# Designing an antibody against an acyl-CoA thioesterase

An arginine projects from a strand near the start of our target, an acyl-CoA thioesterase from Actinomycetes, and both antibody chains meet it. Around it lie acidic side chains and small nonpolar patches. All structures and outcomes here are computed predictions, and none has been measured.

Target sequence: MSSSVHGEPRIRVPLRWRDLDHQGHVYHATMLTLLDEARTQWLSESIGVQSADTYVVARIEIDYLAEVTMECQEIEVTFGVSRVGRRSITTDELVTSPDGVELARAAVVVVLWDRDGHHSRELTATERTRAQQWLPTNSEVEFHA

Starting antibody: VH: QVQLVQSGAELKKPGSSVKVSCKASGYKFTLYAMNWVKQAPGQGLEWIGRITAYNGKTHYNQDFKDKATLTVDKSTNTAYMELSSLRSEDTAVYYCARQRSIPLEDWGQGTLVTVSS VL: DIQMTQSPSTLSASVGDRVTITCKASENVFLLLSWYQQKPGKAPKLLIYGIPFLHTGVPSRFSGSGSGTDFTLTISSLQPDDFATYYCGQSSSQSTTFGQGTKVEVK

A model of the two together, with the target as the first chain:
Amino acid sequence: MSSSVHGEPRIRVPLRWRDLDHQGHVYHATMLTLLDEARTQWLSESIGVQSADTYVVARIEIDYLAEVTMECQEIEVTFGVSRVGRRSITTDELVTSPDGVELARAAVVVVLWDRDGHHSRELTATERTRAQQWLPTNSEVEFHA
Amino acid sequence: QVQLVQSGAELKKPGSSVKVSCKASGYKFTLYAMNWVKQAPGQGLEWIGRITAYNGKTHYNQDFKDKATLTVDKSTNTAYMELSSLRSEDTAVYYCARQRSIPLEDWGQGTLVTVSS
Amino acid sequence: DIQMTQSPSTLSASVGDRVTITCKASENVFLLLSWYQQKPGKAPKLLIYGIPFLHTGVPSRFSGSGSGTDFTLTISSLQPDDFATYYCGQSSSQSTTFGQGTKVEVK
């Protein structure tokens, strides 16, 4: 068994005034947009999914744990991988302020996409190998000779 | 390079107080929380509390709520922990540690506080 | 508060051994799990955070695994520099808690 040696799992997302509603809070739907920005970057840097149009989000489960204001100036999204399927990656996504206040927890099913064919596609060998390195458990990876 | 430099060892009598400092450099002090951790001789790590440098907001371990007071001085990038009404069981090494999101990522060298009559 | 229970308390091992330390949380800690190493007279240092993620400069012989409430730190081939005490810890918004520690000592 080897632990994957991977890059930084934390993606910083600065908050902008446009991210706040008129009461000075990040609206719950805007949180999903901020997560999408972080996820696109993470997929490119860590998994090798080079373009946002080569995946779709099939499912999001999210718990909102605290209100988000400009007070923290940015959020940090920490990514983990809970499952690697033939055509999909399931992420765990923790949103915190830099000082460690939990803002949201999400589980997201990302399905790899063939834009030209308008259908799901399999992970490439590179995408699969890199995604499997992110798994936090001993995966059932069989060695075939 | 993140550095946390703590004040020197203290020898104190029971009933007195002590204020330990932790001077931070190498990062934007106001973005992060500073944690304080106690390690009594031969014992494990015990979290005392944390303070967010930006706004001074604190969270305390209930066991230390009436013992420790955490403050920051943003102008000097320094965090402080004051221990009051010292008793012999307060003898320990005290660490400051900077939190970035999840972990206590950077640690000070520790400050030995000895309480003896 | 979330309680963290480590085992074993002490572990005797030789250079080259595979070492496994376990940590159980009293409730699901999501990604909030970290591992720390402490040598005598020194401050703790971060090894692993977010369950499996190695902190910068940590050798690849260290690995973290687990999910939910059950977590494991593994040293694949123990080196002389690895004799130390190891702590798991979690950092929720309200508190940080540590396991009791596992001392890895020379057999």

Numbering is sequential along each chain. Antibody residues are labelled heavy-chain or light-chain, and all others, including that arginine, Arg10, belong to the target. Each design is built on and compared with the reference, the best so far.

## The heavy-chain edge near Glu74

Problem: Heavy-chain Leu31 only grazes Glu74 and Pro98, and heavy-chain Tyr54 rests against Glu71. What happens if we mutate heavy-chain Leu31 to Lys and Tyr54 to His?

Solution: Predicted binding is stronger, and both mutations enter the reference. The lysine lies against Glu74 and Pro98 and forms a salt bridge with Glu74, while the histidine keeps the Glu71 contact. Heavy-chain Ser101 also gains a hydrogen bond to Arg10. The new charge pair plausibly outweighs repulsion from nearby Arg12, though neither mutation is tested alone.

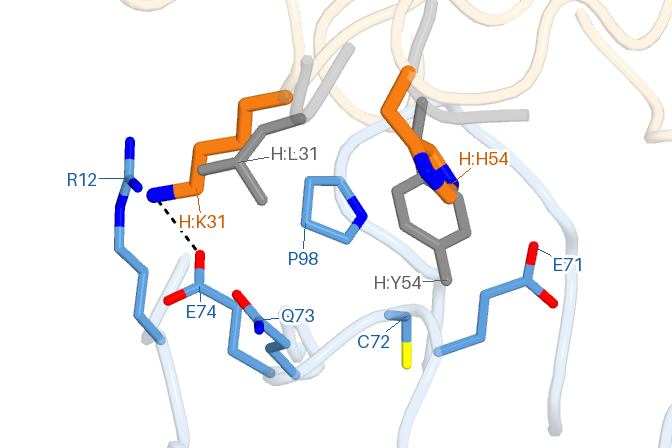
Heavy-chain Leu31 to Lys and Tyr54 to His near Glu71 and Glu74, with old side chains gray, new ones orange and target residues blue. Only one of the repeated predictions is pictured each time, with dashes for its possible hydrogen bonds; the discussion ignores those that don't recur across predictions.

## Around Glu102 and Leu94

Problem: Light-chain Ser92 has no steady partner, while light-chain Ser93 hydrogen-bonds to the Glu102 backbone. What of light-chain Ser92 to Lys and Ser93 to Gly?

Solution: The predicted effect is negative. Glycine bonds to Glu102 through its own backbone, but the lysine sits near Arg105, where like charges may repel.

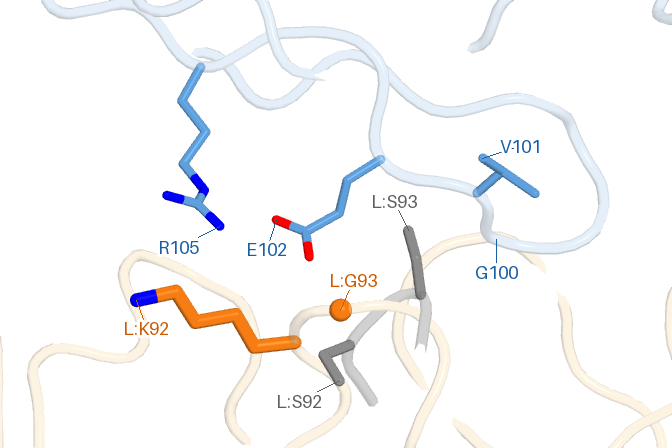
Light-chain Ser92 to Lys and Ser93 to Gly beside Glu102 and Arg105.

Problem: Heavy-chain Pro103 brushes Arg10, and light-chain Leu32 contacts Leu94 and Glu102. How do heavy-chain Pro103 to Ala and light-chain Leu32 to Ile fare?

Solution: The pair is predicted to be harmless, without improving on the reference, and is not kept. The isoleucine retains only Leu94, and heavy-chain Ile102 loses its packing. The contacts do not explain why this is tolerated.

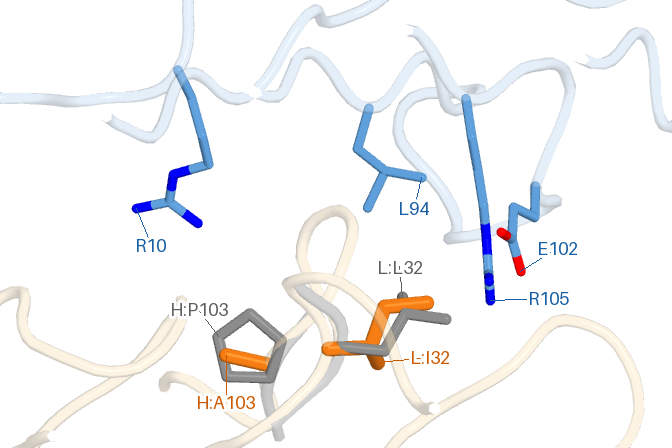
Heavy-chain Pro103 to Ala and light-chain Leu32 to Ile with Arg10, Leu94 and Glu102.

## The central strands and the Pro9 patch

Problem: Heavy-chain Tyr32 hydrogen-bonds to Arg12, and heavy-chain Ser101 to Arg10, Glu76 and the Pro98 backbone. Light-chain Tyr49 bonds to Glu8 and Arg10, and light-chain Pro52 touches Pro136. What follows from heavy-chain Tyr32 to Asp and Ser101 to Leu, with light-chain Tyr49 to Asn and Pro52 to Gln?

Solution: Predicted binding is far weaker, and the antibody cannot be placed reliably. Disrupted hydrogen bonding is a possible cause, but no single mutation can be blamed.

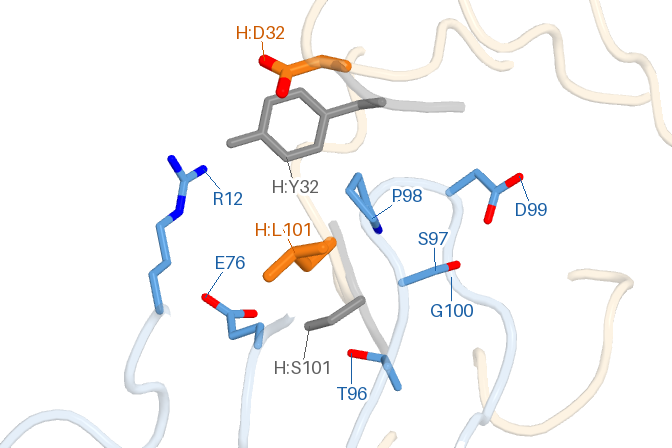
Heavy-chain Tyr32 to Asp and Ser101 to Leu near Arg12, Glu76 and Pro98.

Problem: Heavy-chain Thr52 both touches and hydrogen-bonds to Asp99, while light-chain Phe53 lies on Pro9 and Trp134. What about heavy-chain Thr52 to Ser with light-chain Phe53 to Leu?

Solution: This is predicted to be harmful. Serine keeps the bond but loses the packing, and leucine keeps both partners and adds His6. The cost may lie partly elsewhere, as hydrogen bonds from heavy-chain Ser101 to Arg10 and light-chain Tyr49 to Glu8 disappear.

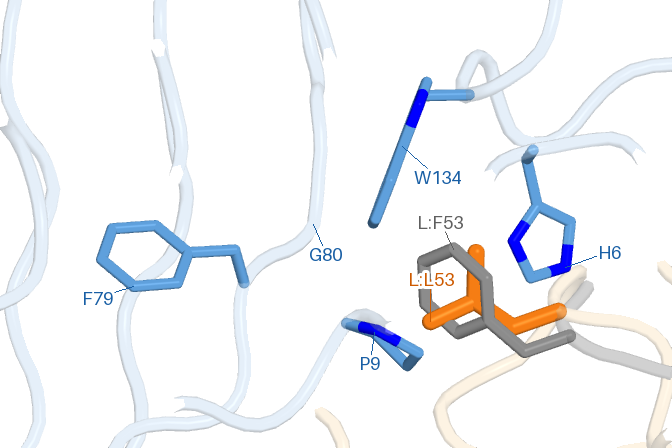
Light-chain Phe53 to Leu among His6, Pro9 and Trp134.

Problem: Heavy-chain Arg50 has no steady target contact. Suppose we combine heavy-chain Arg50 to Pro with light-chain Phe53 to Glu, replacing the ring on Pro9 and Trp134?

Solution: The predicted effect is strongly negative, with no trustworthy structure of the complex. Proline may distort the antibody backbone, and a carboxylate may suit that nonpolar patch poorly.

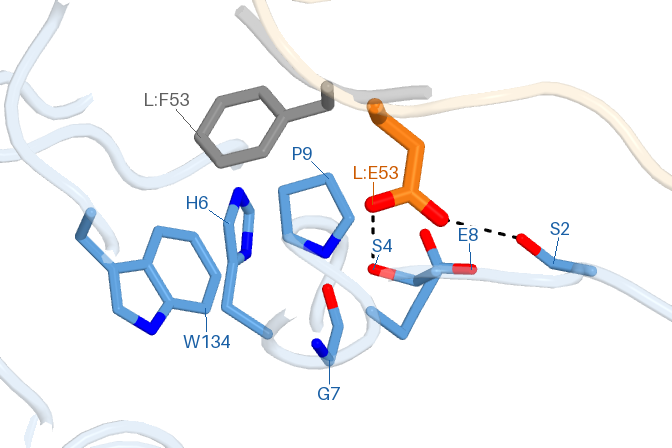
Light-chain Phe53 to Glu near Glu8, Pro9 and Trp134.

Problem: Heavy-chain Ser101 bonds to Arg10 and Glu76, and light-chain Leu31 covers Thr78, Asp92 and Leu94. What do heavy-chain Ser101 to Ile and light-chain Leu31 to Val do?

Solution: They make predicted binding much weaker and leave the arrangement uncertain. Isoleucine lacks serine's hydroxyl and may crowd this polar spot, although the shorter valine could also contribute.

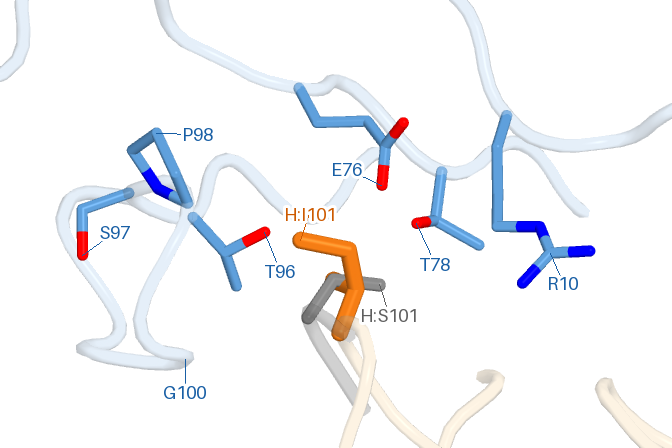
Heavy-chain Ser101 to Ile beside Arg10, Glu76 and Pro98.

Problem: Light-chain Tyr49 lies on Pro9 and Arg10 and bonds to Glu8 and Arg10. What if light-chain Tyr49 to Phe accompanies light-chain Leu31 to Ile, over Thr78, Asp92 and Leu94?

Solution: Predicted binding is weaker. The ring still packs, but its hydrogen bonds vanish, as does the one from heavy-chain Ser101 to Arg10. The tyrosine hydroxyl probably matters, though the isoleucine also loses Asp92.

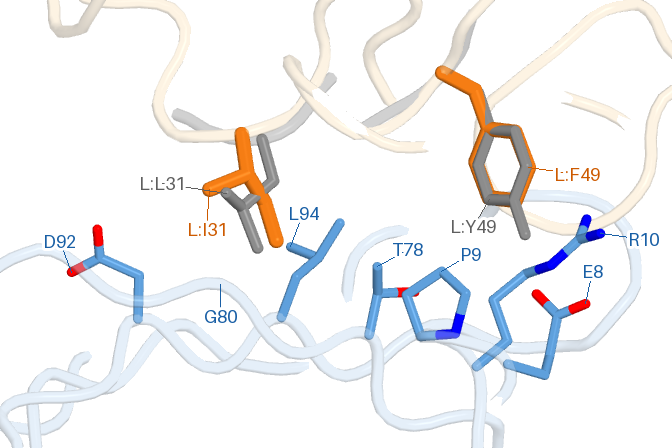
Light-chain Leu31 to Ile and Tyr49 to Phe with Glu8, Arg10 and Asp92.

Problem: Heavy-chain Lys31 pairs with Glu74, and light-chain Phe53 covers Pro9 and Trp134. What do you expect from heavy-chain Lys31 to His and light-chain Phe53 to Ile?

Solution: Together they are predicted to be very harmful. Isoleucine keeps the patch and adds His6, but the new histidine hardly reaches the target. The lost salt bridge is a likely contributor, alongside the lost bond from heavy-chain Ser101 to Arg10.

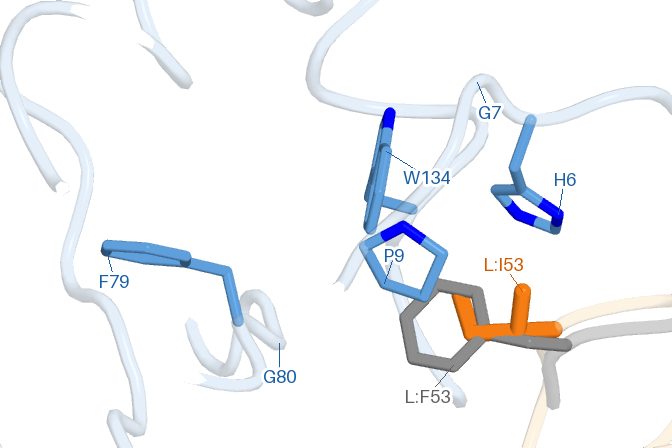
Light-chain Phe53 to Ile against His6, Pro9 and Trp134.

Problem: Heavy-chain Ala33 touches Asp99, heavy-chain Glu105 forms a salt bridge with Arg10, and light-chain Val29 skims Arg105. How do heavy-chain Ala33 to Tyr and Glu105 to Arg fare with light-chain Val29 to Trp and, on the Pro9 patch, light-chain Phe53 to Val?

Solution: Predicted binding is far weaker, and no dependable complex emerges. An arginine facing Arg10 should repel it, and the large new rings may not fit.

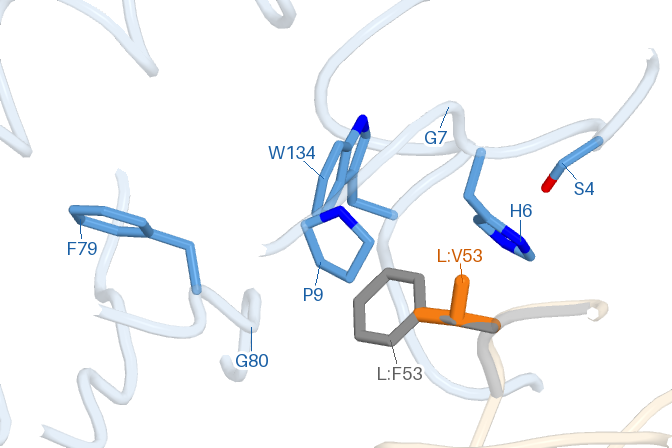
Light-chain Phe53 to Val near Pro9 and Trp134, overlaid on the reference pose.

Problem: Heavy-chain Tyr32 meets Arg12 and Pro98, and heavy-chain Ile102 sits on Thr78 and Leu94, while heavy-chain Arg50 and Pro103 make little contact. What of heavy-chain Tyr32 to Gln, Arg50 to Tyr, Ile102 to His and Pro103 to Gln?

Solution: The predicted effect is sharply negative. With the antibody's position unresolved, lost nonpolar packing and an altered loop shape are only guesses.

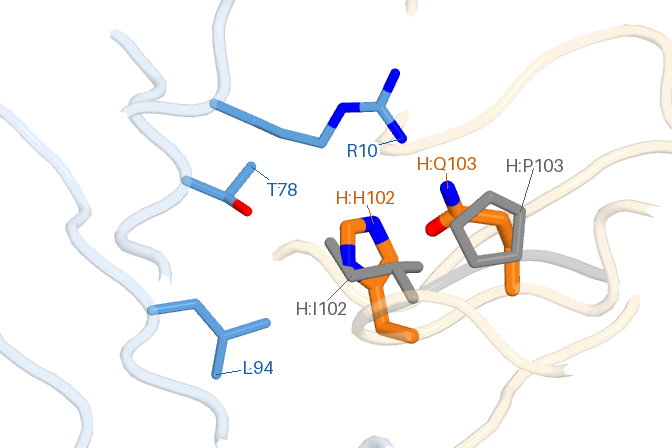
Heavy-chain Ile102 to His and Pro103 to Gln near Arg10, Thr78 and Leu94.

## The charges around Arg10

Problem: Heavy-chain Arg100 pairs with Glu76. Light-chain Tyr49 bonds to Glu8 and Arg10, light-chain Phe53 covers Pro9 and Trp134, and light-chain Ser93 bonds to Glu102. What comes of heavy-chain Arg100 to Lys with light-chain Tyr49 to Leu, Phe53 to Leu and Ser93 to Asn?

Solution: The set is predicted to be very harmful. Lysine keeps the charge but misses Glu76, and the leucine replacing tyrosine touches only Pro9. These polar losses probably outweigh the asparagine's added packing on Val101 and Glu102.

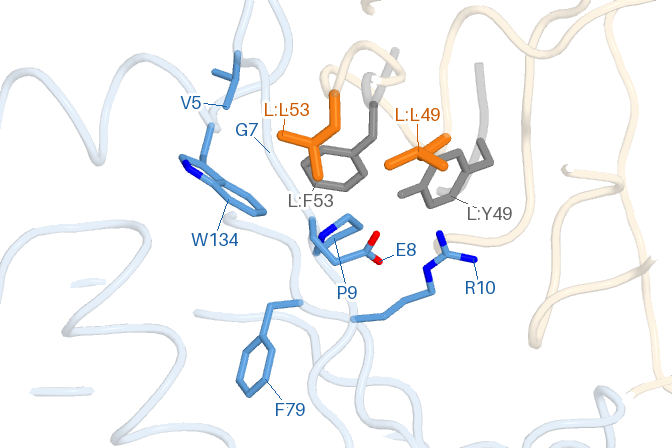
Light-chain Tyr49 to Leu and Phe53 to Leu by Pro9, Arg10 and Trp134.

Problem: Heavy-chain Ile102 and light-chain Leu32 share Leu94, heavy-chain Glu105 pairs with Arg10, and light-chain Phe53 meets Trp134. What about heavy-chain Ile102 to Lys and Glu105 to Trp, plus light-chain Leu32 to Gln and Phe53 to Thr?

Solution: Predicted binding is much weaker, with no reliable placement to inspect. Polar groups over Leu94 and removal of the salt bridge could both be costly.

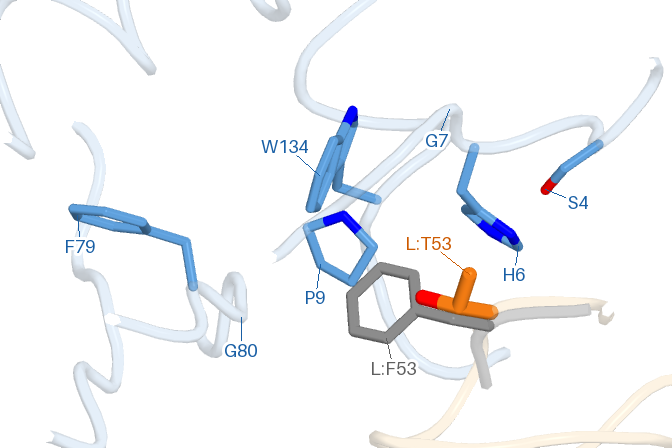
Light-chain Phe53 to Thr near Pro9 and Trp134, overlaid on the reference pose.

Problem: Heavy-chain Arg100 and Ser101 both engage Arg10 and Glu76. What happens with heavy-chain Arg100 to Lys and Ser101 to Val?

Solution: The predicted effect is strongly negative, and the geometry is uncertain. Leucine, isoleucine and valine in place of this serine all accompany large losses, suggesting a need for a small polar residue, though none is tested alone.

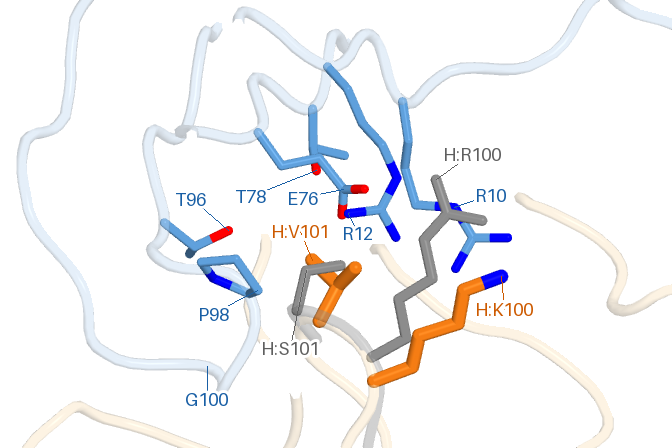
Heavy-chain Arg100 to Lys and Ser101 to Val beside Arg10 and Glu76.

Problem: Heavy-chain Arg100 pairs with Glu76 but sits near the positive Arg10 and Arg12, and heavy-chain Glu105 pairs with Arg10. Light-chain Leu54 grazes Ser4 and His6, while light-chain Thr56 has no steady partner. How do heavy-chain Arg100 to Glu and Glu105 to Trp fare with light-chain Leu54 to Asn and Thr56 to His?

Solution: Predicted binding is weaker. The new glutamate pairs with both arginines but lies near Glu76, and tryptophan merely leans on Arg10. Repulsion and lost polar contacts may outweigh the gains, while the new light-chain residues scarcely reach the target.

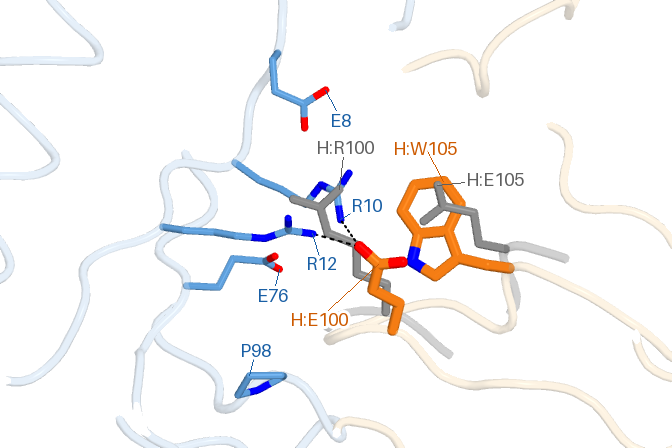
Heavy-chain Arg100 to Glu and Glu105 to Trp with Arg10, Arg12 and Glu76.

## The light-chain loops at Trp134 and Glu102

Problem: Light-chain Phe53 rests on Pro9 and Trp134, and light-chain Ser93 bonds to the Glu102 backbone. What do light-chain Phe53 to Tyr and Ser93 to Ala bring?

Solution: The pair is predicted to be harmful. Tyrosine adds His6 contact and a bond to the Phe79 backbone, but alanine loses the Glu102 bond, which may matter more.

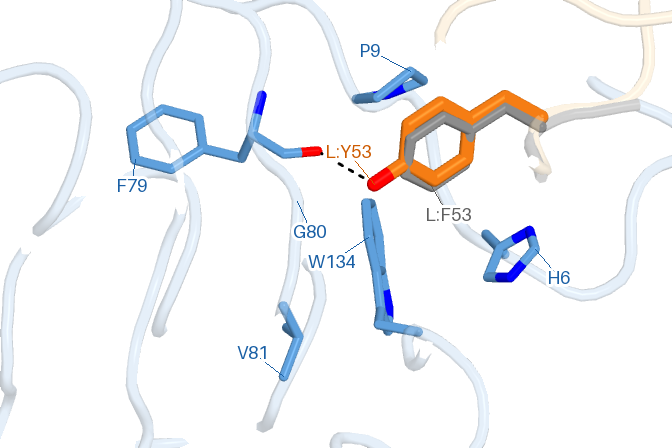
Light-chain Phe53 to Tyr near His6, Phe79 and Trp134.

Problem: Light-chain Pro52 touches Pro136, and light-chain Gln94 has no steady partner. What if light-chain Pro52 to Ile and Gln94 to Gly join light-chain Phe53 to Asn, on Pro9 and Trp134, and light-chain Ser93 to Gly, at Glu102?

Solution: The combination is predicted to be helpful and becomes the reference. Isoleucine spans His6, Trp134 and Pro136, while asparagine bonds to His6 and still touches Pro9. Light-chain Gly93 bonds to Glu102, light-chain Ser92 to Arg105, and heavy-chain Arg50 to the Asp99 backbone. Perhaps isoleucine's covering Trp134 frees its neighbour to be polar, but the credit cannot be divided.

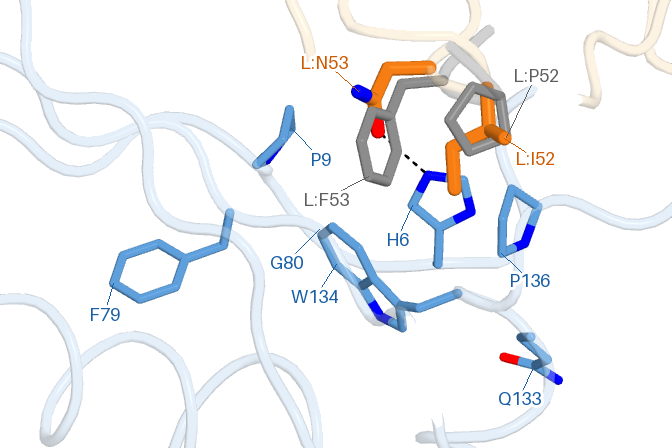
Light-chain Pro52 to Ile and Phe53 to Asn among His6, Trp134 and Pro136.

## The whole interface

That last design is the best overall, with stronger predicted binding than the start and a confidently modelled interface. It carries heavy-chain Lys31 and His54 and light-chain Ile52, Asn53, Gly93 and Gly94.

Final antibody: VH: QVQLVQSGAELKKPGSSVKVSCKASGYKFTKYAMNWVKQAPGQGLEWIGRITAHNGKTHYNQDFKDKATLTVDKSTNTAYMELSSLRSEDTAVYYCARQRSIPLEDWGQGTLVTVSS VL: DIQMTQSPSTLSASVGDRVTITCKASENVFLLLSWYQQKPGKAPKLLIYGIINLHTGVPSRFSGSGSGTDFTLTISSLQPDDFATYYCGQSSGGSTTFGQGTKVEVK

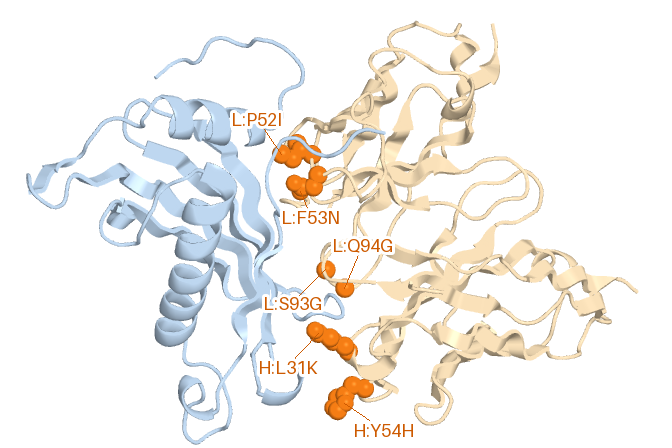
The final complex, with the target pale blue, the antibody pale orange and side chains changed from the start as orange spheres.

So what does this target want? The predictions favor a polar centre around Arg10 and Glu76, supplied by heavy-chain Arg100, Ser101 and Glu105 and the hydroxyl of light-chain Tyr49. Beside it, they favor a positive charge at heavy-chain position 31 for Glu74, and nonpolar cover for Leu94 from heavy-chain Ile102 and light-chain Phe30 and Leu32. At the edges, they favor light-chain Ile52 and Asn53 together, and a hydrogen bond to Glu102 from light-chain position 93.

Because the mutations come in groups, each preference is an inference. With that caution, the predictions argue against larger nonpolar residues at heavy-chain position 101, added positive charge facing Arg10 or Arg105, and giving up the central hydrogen bonds and salt bridges for packing alone.